# Design review of a nanobody against a DUF2913 family protein

The nanobody covers a mostly helical surface on its target, a DUF2913 family protein from Pseudomonadota. The patch takes in a helical stretch near the N terminus, a second one further along the chain, and the loop that follows it. All structures and outcomes described here come from computational prediction, and binding has not been measured.

Target sequence: MHQSFNQRVHFYYCVLVALKMHGKSKKAGGIRGKNNFLLKWLRRAQDNNIFPPDITSEIEWLRGKIIQAGYDTDLEPMLDFVYATASRAEALKNAE

Starting nanobody: EVQLVESGGRLVRTGGSLRLSCAASGFTFGILAMGWFRQAPGKEREVVAAIRTSSGSTWHADFVKGRFTISRDNAKNTVYLQMNSLKPEDTAVYYCAALVTPGTVDKEEYYDYWGQGTQVTVSS

The predicted pose of the binder on its target:
Amino acid sequence: MHQSFNQRVHFYYCVLVALKMHGKSKKAGGIRGKNNFLLKWLRRAQDNNIFPPDITSEIEWLRGKIIQAGYDTDLEPMLDFVYATASRAEALKNAE
Amino acid sequence: EVQLVESGGRLVRTGGSLRLSCAASGFTFGILAMGWFRQAPGKEREVVAAIRTSSGSTWHADFVKGRFTISRDNAKNTVYLQMNSLKPEDTAVYYCAALVTPGTVDKEEYYDYWGQGTQVTVSS
């Protein structure tokens, strides 16, 4: 449980870093570009067992959100919120 | 942005043991995997072992299987290579490397950051 929670913070941090680096690329491509990049990033991470099996549900959930977003919705604000929420929960546990 | 520093390389006798360390500093929270590589004189650099940061799962090359073990200390951002039953053919410069973009952990081309290397010499 506790180990799985830390892995969620790490996962969403890595997702956000990847998106920010992609946005600095000359080939960024707007919202469509971000969403396509993120789908590819998630597939590669899963195919290469980068994250533990506990993260599979997070990957599947995020893939679903990207599909729902299509080319119309920038998911970065939602991902900022998810990361901040997970980080706050982790910080509260460590303060105990 | 990531800096890697290896240590622990030295001269050891055949059959001996040695533990290499790699300390990561800088932007380390984004590291997805770390690996050990080696390069003997006149040979191409080759992957020895790798460890995925989040899962802790490991990969070892067949030529070191059962003799070398990669491990990680999450608290110190340090990766180790425990080397047992050393042979003269293990003589090489050993490099630590970090992967920050998802990729195959046993391929040198996917590693973005590299240390300076540490010399391991195994005498007969």

Residues are numbered sequentially along each chain, not by an antibody scheme. In the starting model, CDR1 lies along the first helical stretch, with Phe27 against target Tyr13 and Val17, Phe29 against target Val9, His10 and Tyr13, and Leu32 against target Cys14 and Ile50. In CDR2, Arg52, Ser54 and Ser55 meet the target loop, and Ser54 also reaches target Gln7. CDR3 covers the second helical stretch through Pro102 and Thr104. Each variant is made from the current lead, meaning the best design so far, and compared with it.

1. The Ser54→Gln variant is expected to bind the target less tightly than the starting design. Binder Ser54 hydrogen-bonds through its backbone to target Gln7 and rests against target Phe51. Glutamine is also polar but considerably longer, so it may not fit where the target's helix and loop come together. The variant cannot be placed reliably on the target, which leaves this an inference.

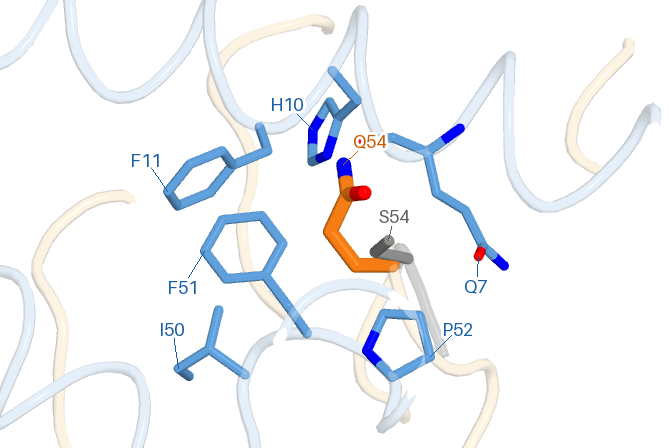
Ser54→Gln overlaid on the earlier design's pose, with the old side chain gray, the new one orange, and target residues including Gln7 and Phe51 blue. Each close-up shows one of several predicted models, with close polar atoms joined by dashes; only those that persist from model to model count as bonds in the text.

2. According to the prediction, the Thr104→Ser variant binds the target far better than the starting design. Binder Thr104 hydrogen-bonds to target Asn48; serine keeps that bond and adds one from its own backbone to the same residue. Removing threonine's methyl group plausibly lets CDR3 settle more closely against the end of the helix. Although binder Ser54 loses its contact with target Phe51, the variant becomes the current lead and Ser104 is carried forward.

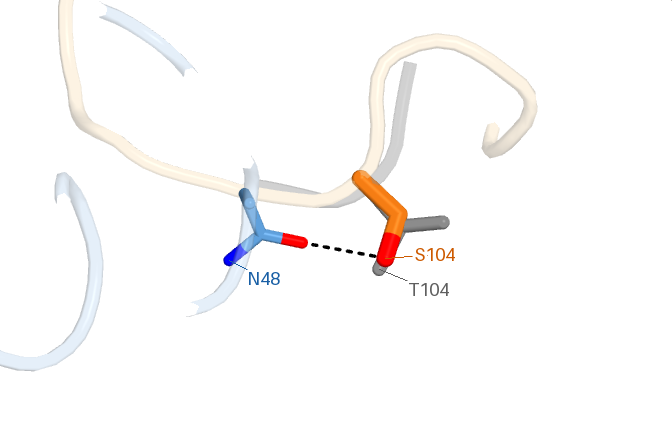
Thr104→Ser beside target Asn48.

3. The Phe29→Ser variant is compared with the current lead, and its predicted binding is far worse. In CDR1, Phe29 lies against target Val9, His10 and Tyr13, and its backbone hydrogen-bonds to His10. No dependable complex emerges with serine, probably because a small hydroxyl side chain cannot cover the helix face as the ring does.

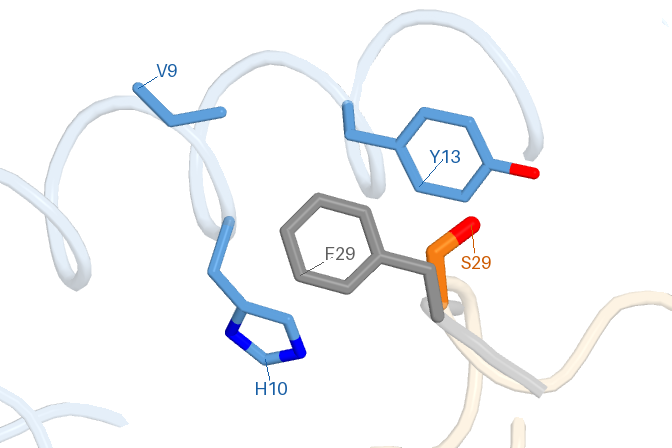
Phe29→Ser overlaid on the earlier design's pose, with target Val9, His10 and Tyr13.

4. The Phe29→Leu variant is expected to bind much less tightly than the current lead. Leucine preserves the hydrophobic character facing target Val9, His10 and Tyr13, yet the nanobody's position becomes uncertain. Hydrophobicity alone therefore seems insufficient. The reach and flat face of phenylalanine may matter beside the target's histidine and tyrosine rings.

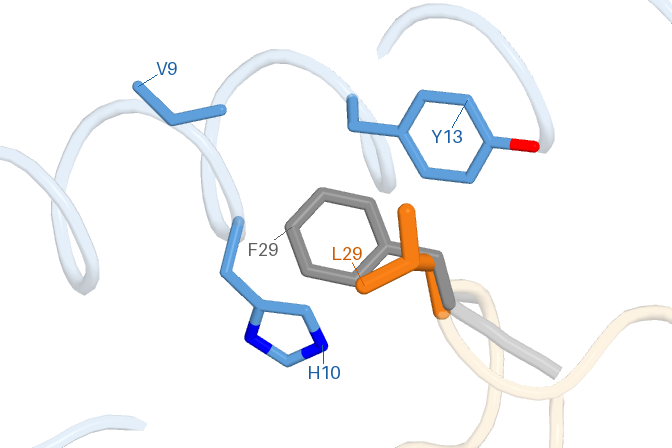
Phe29→Leu next to target Val9, His10 and Tyr13.

5. According to the prediction, the Ser54→Trp variant binds far worse than the current lead. In that lead, the steady contact of binder Ser54 is its backbone hydrogen bond to target Gln7. Tryptophan could make the same bond in principle, but its large indole may hold the backbone too far away. The modelled complex is too uncertain to confirm this.

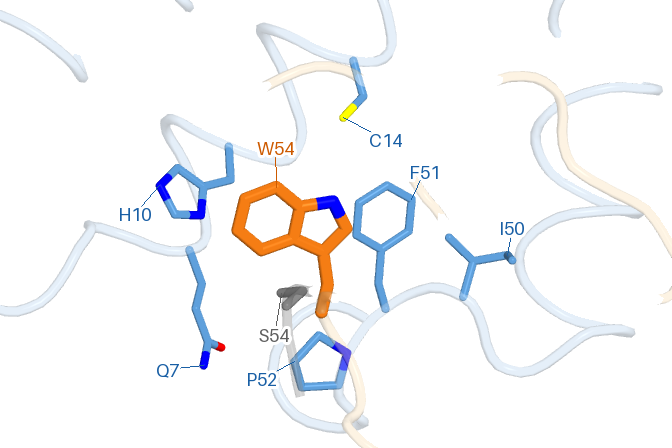
Ser54→Trp among target Gln7, His10, Cys14, Ile50, Phe51 and Pro52.

6. The Ser54→Phe variant is assessed against the current lead, and its computed binding is far weaker. Target Ile50, Phe51 and Pro52 offer nonpolar surface nearby, but no reliable arrangement replaces the one in which serine bonds to target Gln7. As with tryptophan, the likely problem is a lack of room for a ring.

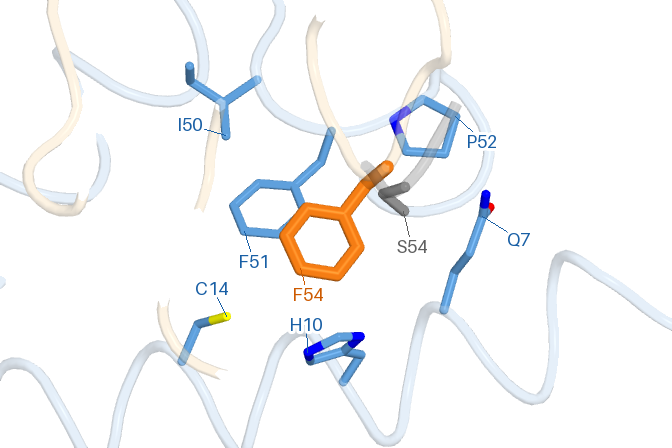
Ser54→Phe with target Gln7, His10, Cys14, Ile50, Phe51 and Pro52.

7. The Gly103→Tyr variant is predicted to bind much less tightly than the current lead. Binder Gly103 only grazes target Asn48 and Ile50, but it sits between Pro102 and Ser104, which make the main CDR3 contacts. With tyrosine, the model finds no convincing placement. Glycine takes little space and permits backbone angles that other residues disfavor, and either property could be what lets its neighbors reach the target.

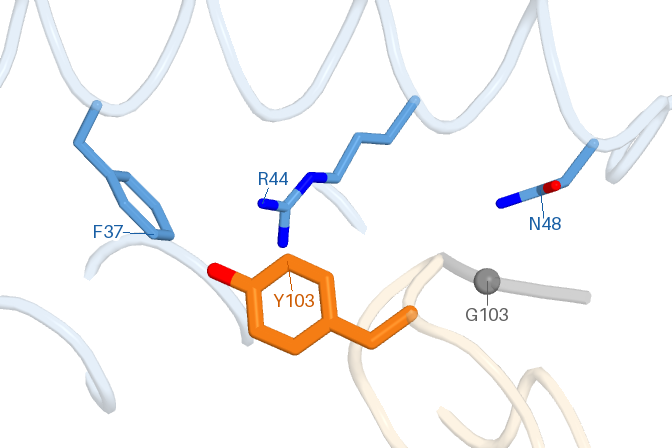
Gly103→Tyr near target Phe37, Arg44 and Asn48.

8. In the prediction, the Ser54→Val variant binds far worse than the current lead. Its position on the target is unresolved, so the fate of the backbone bond to target Gln7 is unknown. Valine is much smaller than an aromatic residue, but it branches next to the backbone and lacks serine's hydroxyl. Either difference could be responsible.

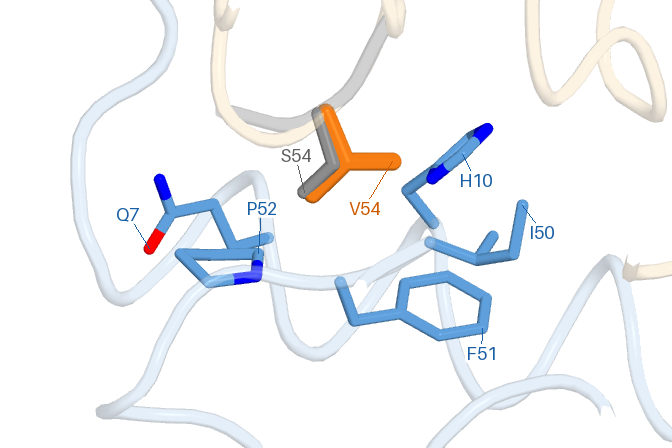
Ser54→Val overlaid on the earlier design's pose, with target Gln7, His10, Ile50, Phe51 and Pro52.

9. The Ser104→Asp variant is set against the current lead, and its modelled binding is far worse. Binder Ser104 hydrogen-bonds to target Asn48 through both side chain and backbone, whereas aspartate yields no trustworthy complex. A carboxylate is larger than a hydroxyl, costs more to remove from water and cannot donate a hydrogen bond, so it may be a poor match for this close polar contact.

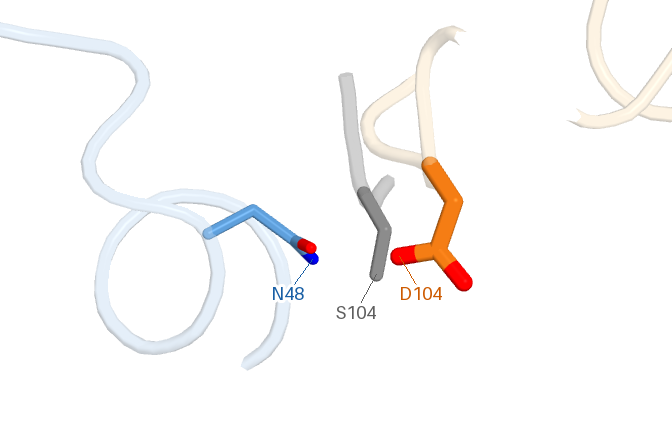
Ser104→Asp beside target Asn48.

10. The Ser54→Thr variant is expected to bind much less tightly than the current lead. Threonine keeps the hydroxyl and adds only a methyl group, yet the arrangement that bonds this backbone to target Gln7 is no longer predicted with confidence. Together with valine, this suggests that bulk or branching close to the backbone is enough to upset the site, with or without a hydroxyl.

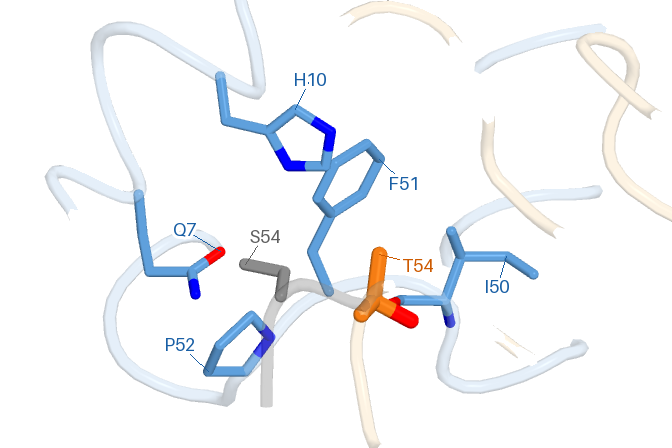
Ser54→Thr among target Gln7, His10, Ile50, Phe51 and Pro52.

11. According to the prediction, the Phe29→Asp variant binds far worse than the current lead. The mutation replaces the ring covering target Val9, His10 and Tyr13 with a short, charged side chain, and the nanobody has no well-defined placement. Lost packing, perhaps compounded by a charge held near nonpolar surface, is the likely cause.

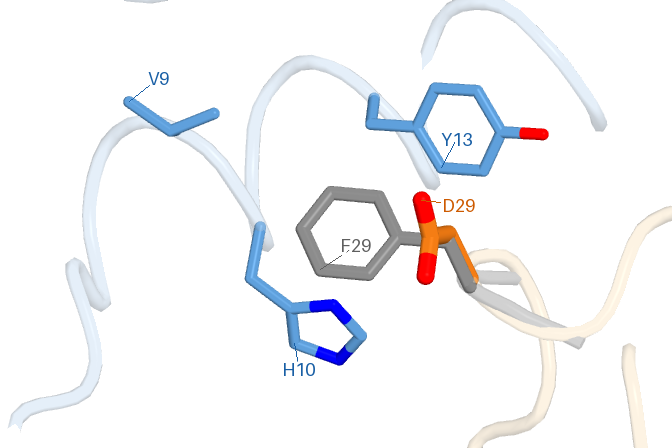
Phe29→Asp facing target Val9, His10 and Tyr13.

12. The Thr53→Ile variant is compared with the current lead, and its predicted binding is better. Binder Thr53 leans on target His10, while isoleucine makes no persistent target contact, so its own contacts do not explain the gain. Neighboring Ser54 does recover its packing against target Phe51, which suggests a favorable adjustment of CDR2. This variant becomes the current lead, carrying both Ile53 and Ser104.

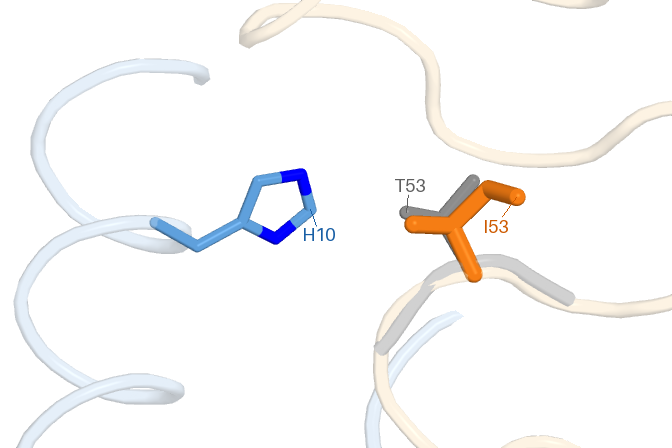
Thr53→Ile near target His10.

13. The Pro102→Phe variant is expected to bind much less tightly than the current lead. Binder Pro102 nestles against target Trp41, Arg44 and Ala45, and the phenylalanine variant cannot be positioned with any certainty. Proline is compact and restricts the backbone, so a large, rotatable ring may spoil both the fit to the helix and the shape of CDR3.

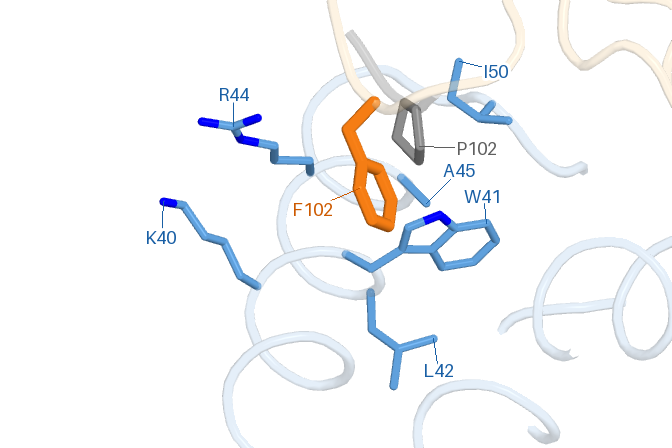
Pro102→Phe overlaid on the earlier design's pose, with target residues including Trp41, Arg44 and Ala45.

14. According to the prediction, the Ser104→Tyr variant binds worse than the current lead. Tyrosine merely brushes target Asn48, giving up serine's hydrogen bonds. CDR2 changes too: Arg52 loses its bond to the backbone of target Asn49, and Ser54 loses its bond to target Gln7. Binder Ser55 picks up a bond to that Asn49 backbone and a contact with target Phe51, but these apparently do not compensate.

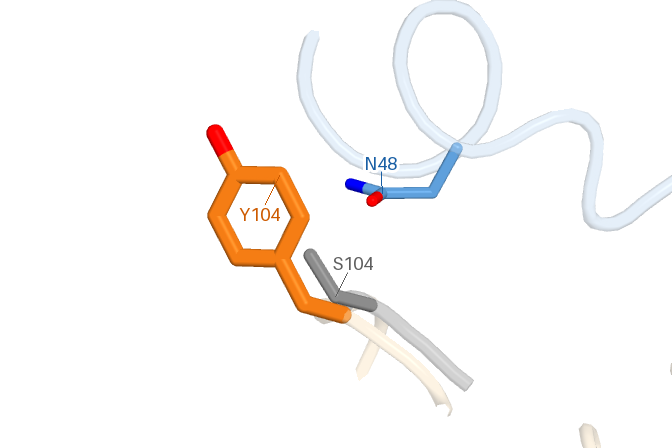
Ser104→Tyr beside target Asn48.

15. The Pro102→Asp variant is assessed against the current lead, and its computed binding is far weaker. Proline's nonpolar contact with target Trp41, Arg44 and Ala45 gives way to an uncertain complex. Since a small charged residue and a large hydrophobic one both fare badly, proline's particular shape and rigidity are probably what suit this site.

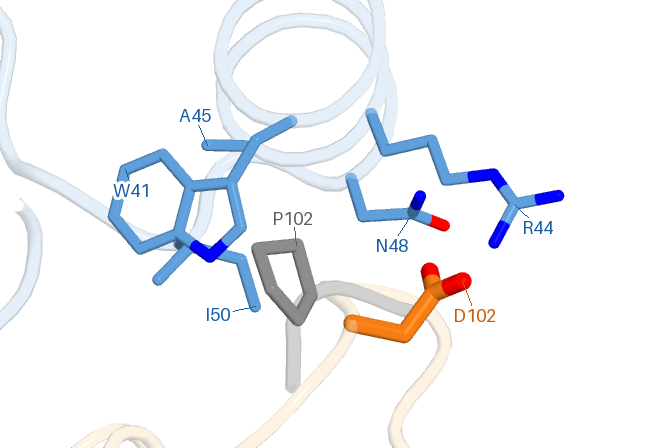
Pro102→Asp overlaid on the earlier design's pose, with target Trp41, Arg44, Ala45, Asn48 and Ile50.

16. The Arg52→Tyr variant is predicted to bind about as well as the current lead. Binder Arg52 hydrogen-bonds to the backbone of target Asn48 and Asn49 and lies against Asn49. Tyrosine loses those bonds but rests on both Asn49 and Ile50 of the target loop, so added packing seems to offset the lost polar contacts. With no clear advantage to the mutation, Arg52 stays.

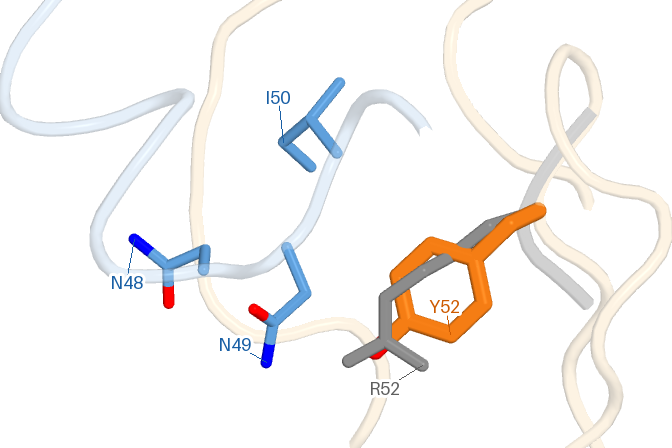
Arg52→Tyr alongside target Asn48, Asn49 and Ile50.

17. In the prediction, the Phe29→Lys variant binds worse than the current lead. Lysine retains the backbone hydrogen bond to target His10 and the contact with target Tyr13, but no longer packs against Val9 or His10 on that helix. Its long aliphatic stem may stand in for part of the ring in a way that the shorter serine, leucine and aspartate cannot. Phe29 is kept.

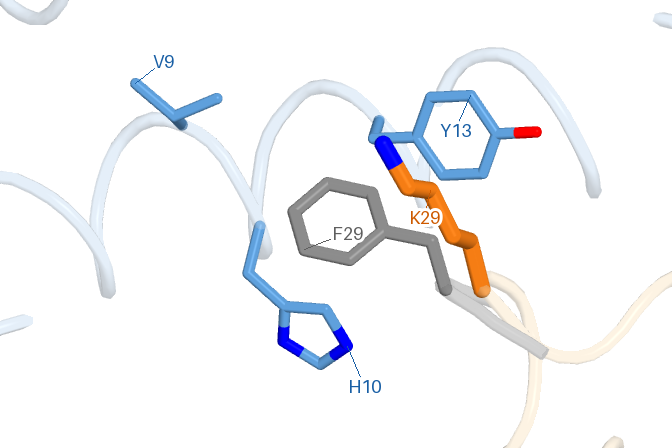
Phe29→Lys next to target Val9, His10 and Tyr13.

The best design overall is Thr53→Ile/Thr104→Ser. It is predicted to bind far better than the starting nanobody, and its interface is modelled with moderate confidence.

Final nanobody: EVQLVESGGRLVRTGGSLRLSCAASGFTFGILAMGWFRQAPGKEREVVAAIRISSGSTWHADFVKGRFTISRDNAKNTVYLQMNSLKPEDTAVYYCAALVTPGSVDKEEYYDYWGQGTQVTVSS

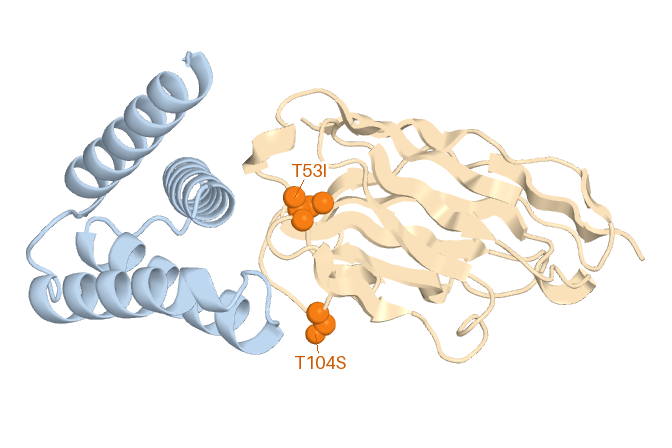
The whole final complex, with the target pale blue, the nanobody pale orange, and the Thr53→Ile/Thr104→Ser side chains as orange spheres.

On the target's first helical stretch, the predictions favor phenylalanine at binder position 29, covering target Val9, His10 and Tyr13; the smaller, aliphatic and charged replacements all fall short. In the final model, the backbone of binder Ile31 also bonds to target His10, and binder Leu32 meets target Cys14, Ile50 and Phe51, though neither position is tested by mutation. Binder Phe27 is no longer among the steady contacts.

Around the target loop, the predictions favor a small, unbranched serine at binder position 54 and isoleucine over threonine at 53, probably for an indirect reason. Position 52 accepts either arginine's hydrogen bonds or tyrosine's packing, while the untested Ser55 rests on target Pro52. On the second helical stretch, they favor a compact CDR3 segment: proline at 102 against target Trp41, Arg44 and Ala45, glycine at 103, and serine at 104 to hydrogen-bond with target Asn48. The changes they argue against are loss of the ring at binder position 29, added bulk at 54 or 102 to 104, and aspartate at 29, 102 or 104.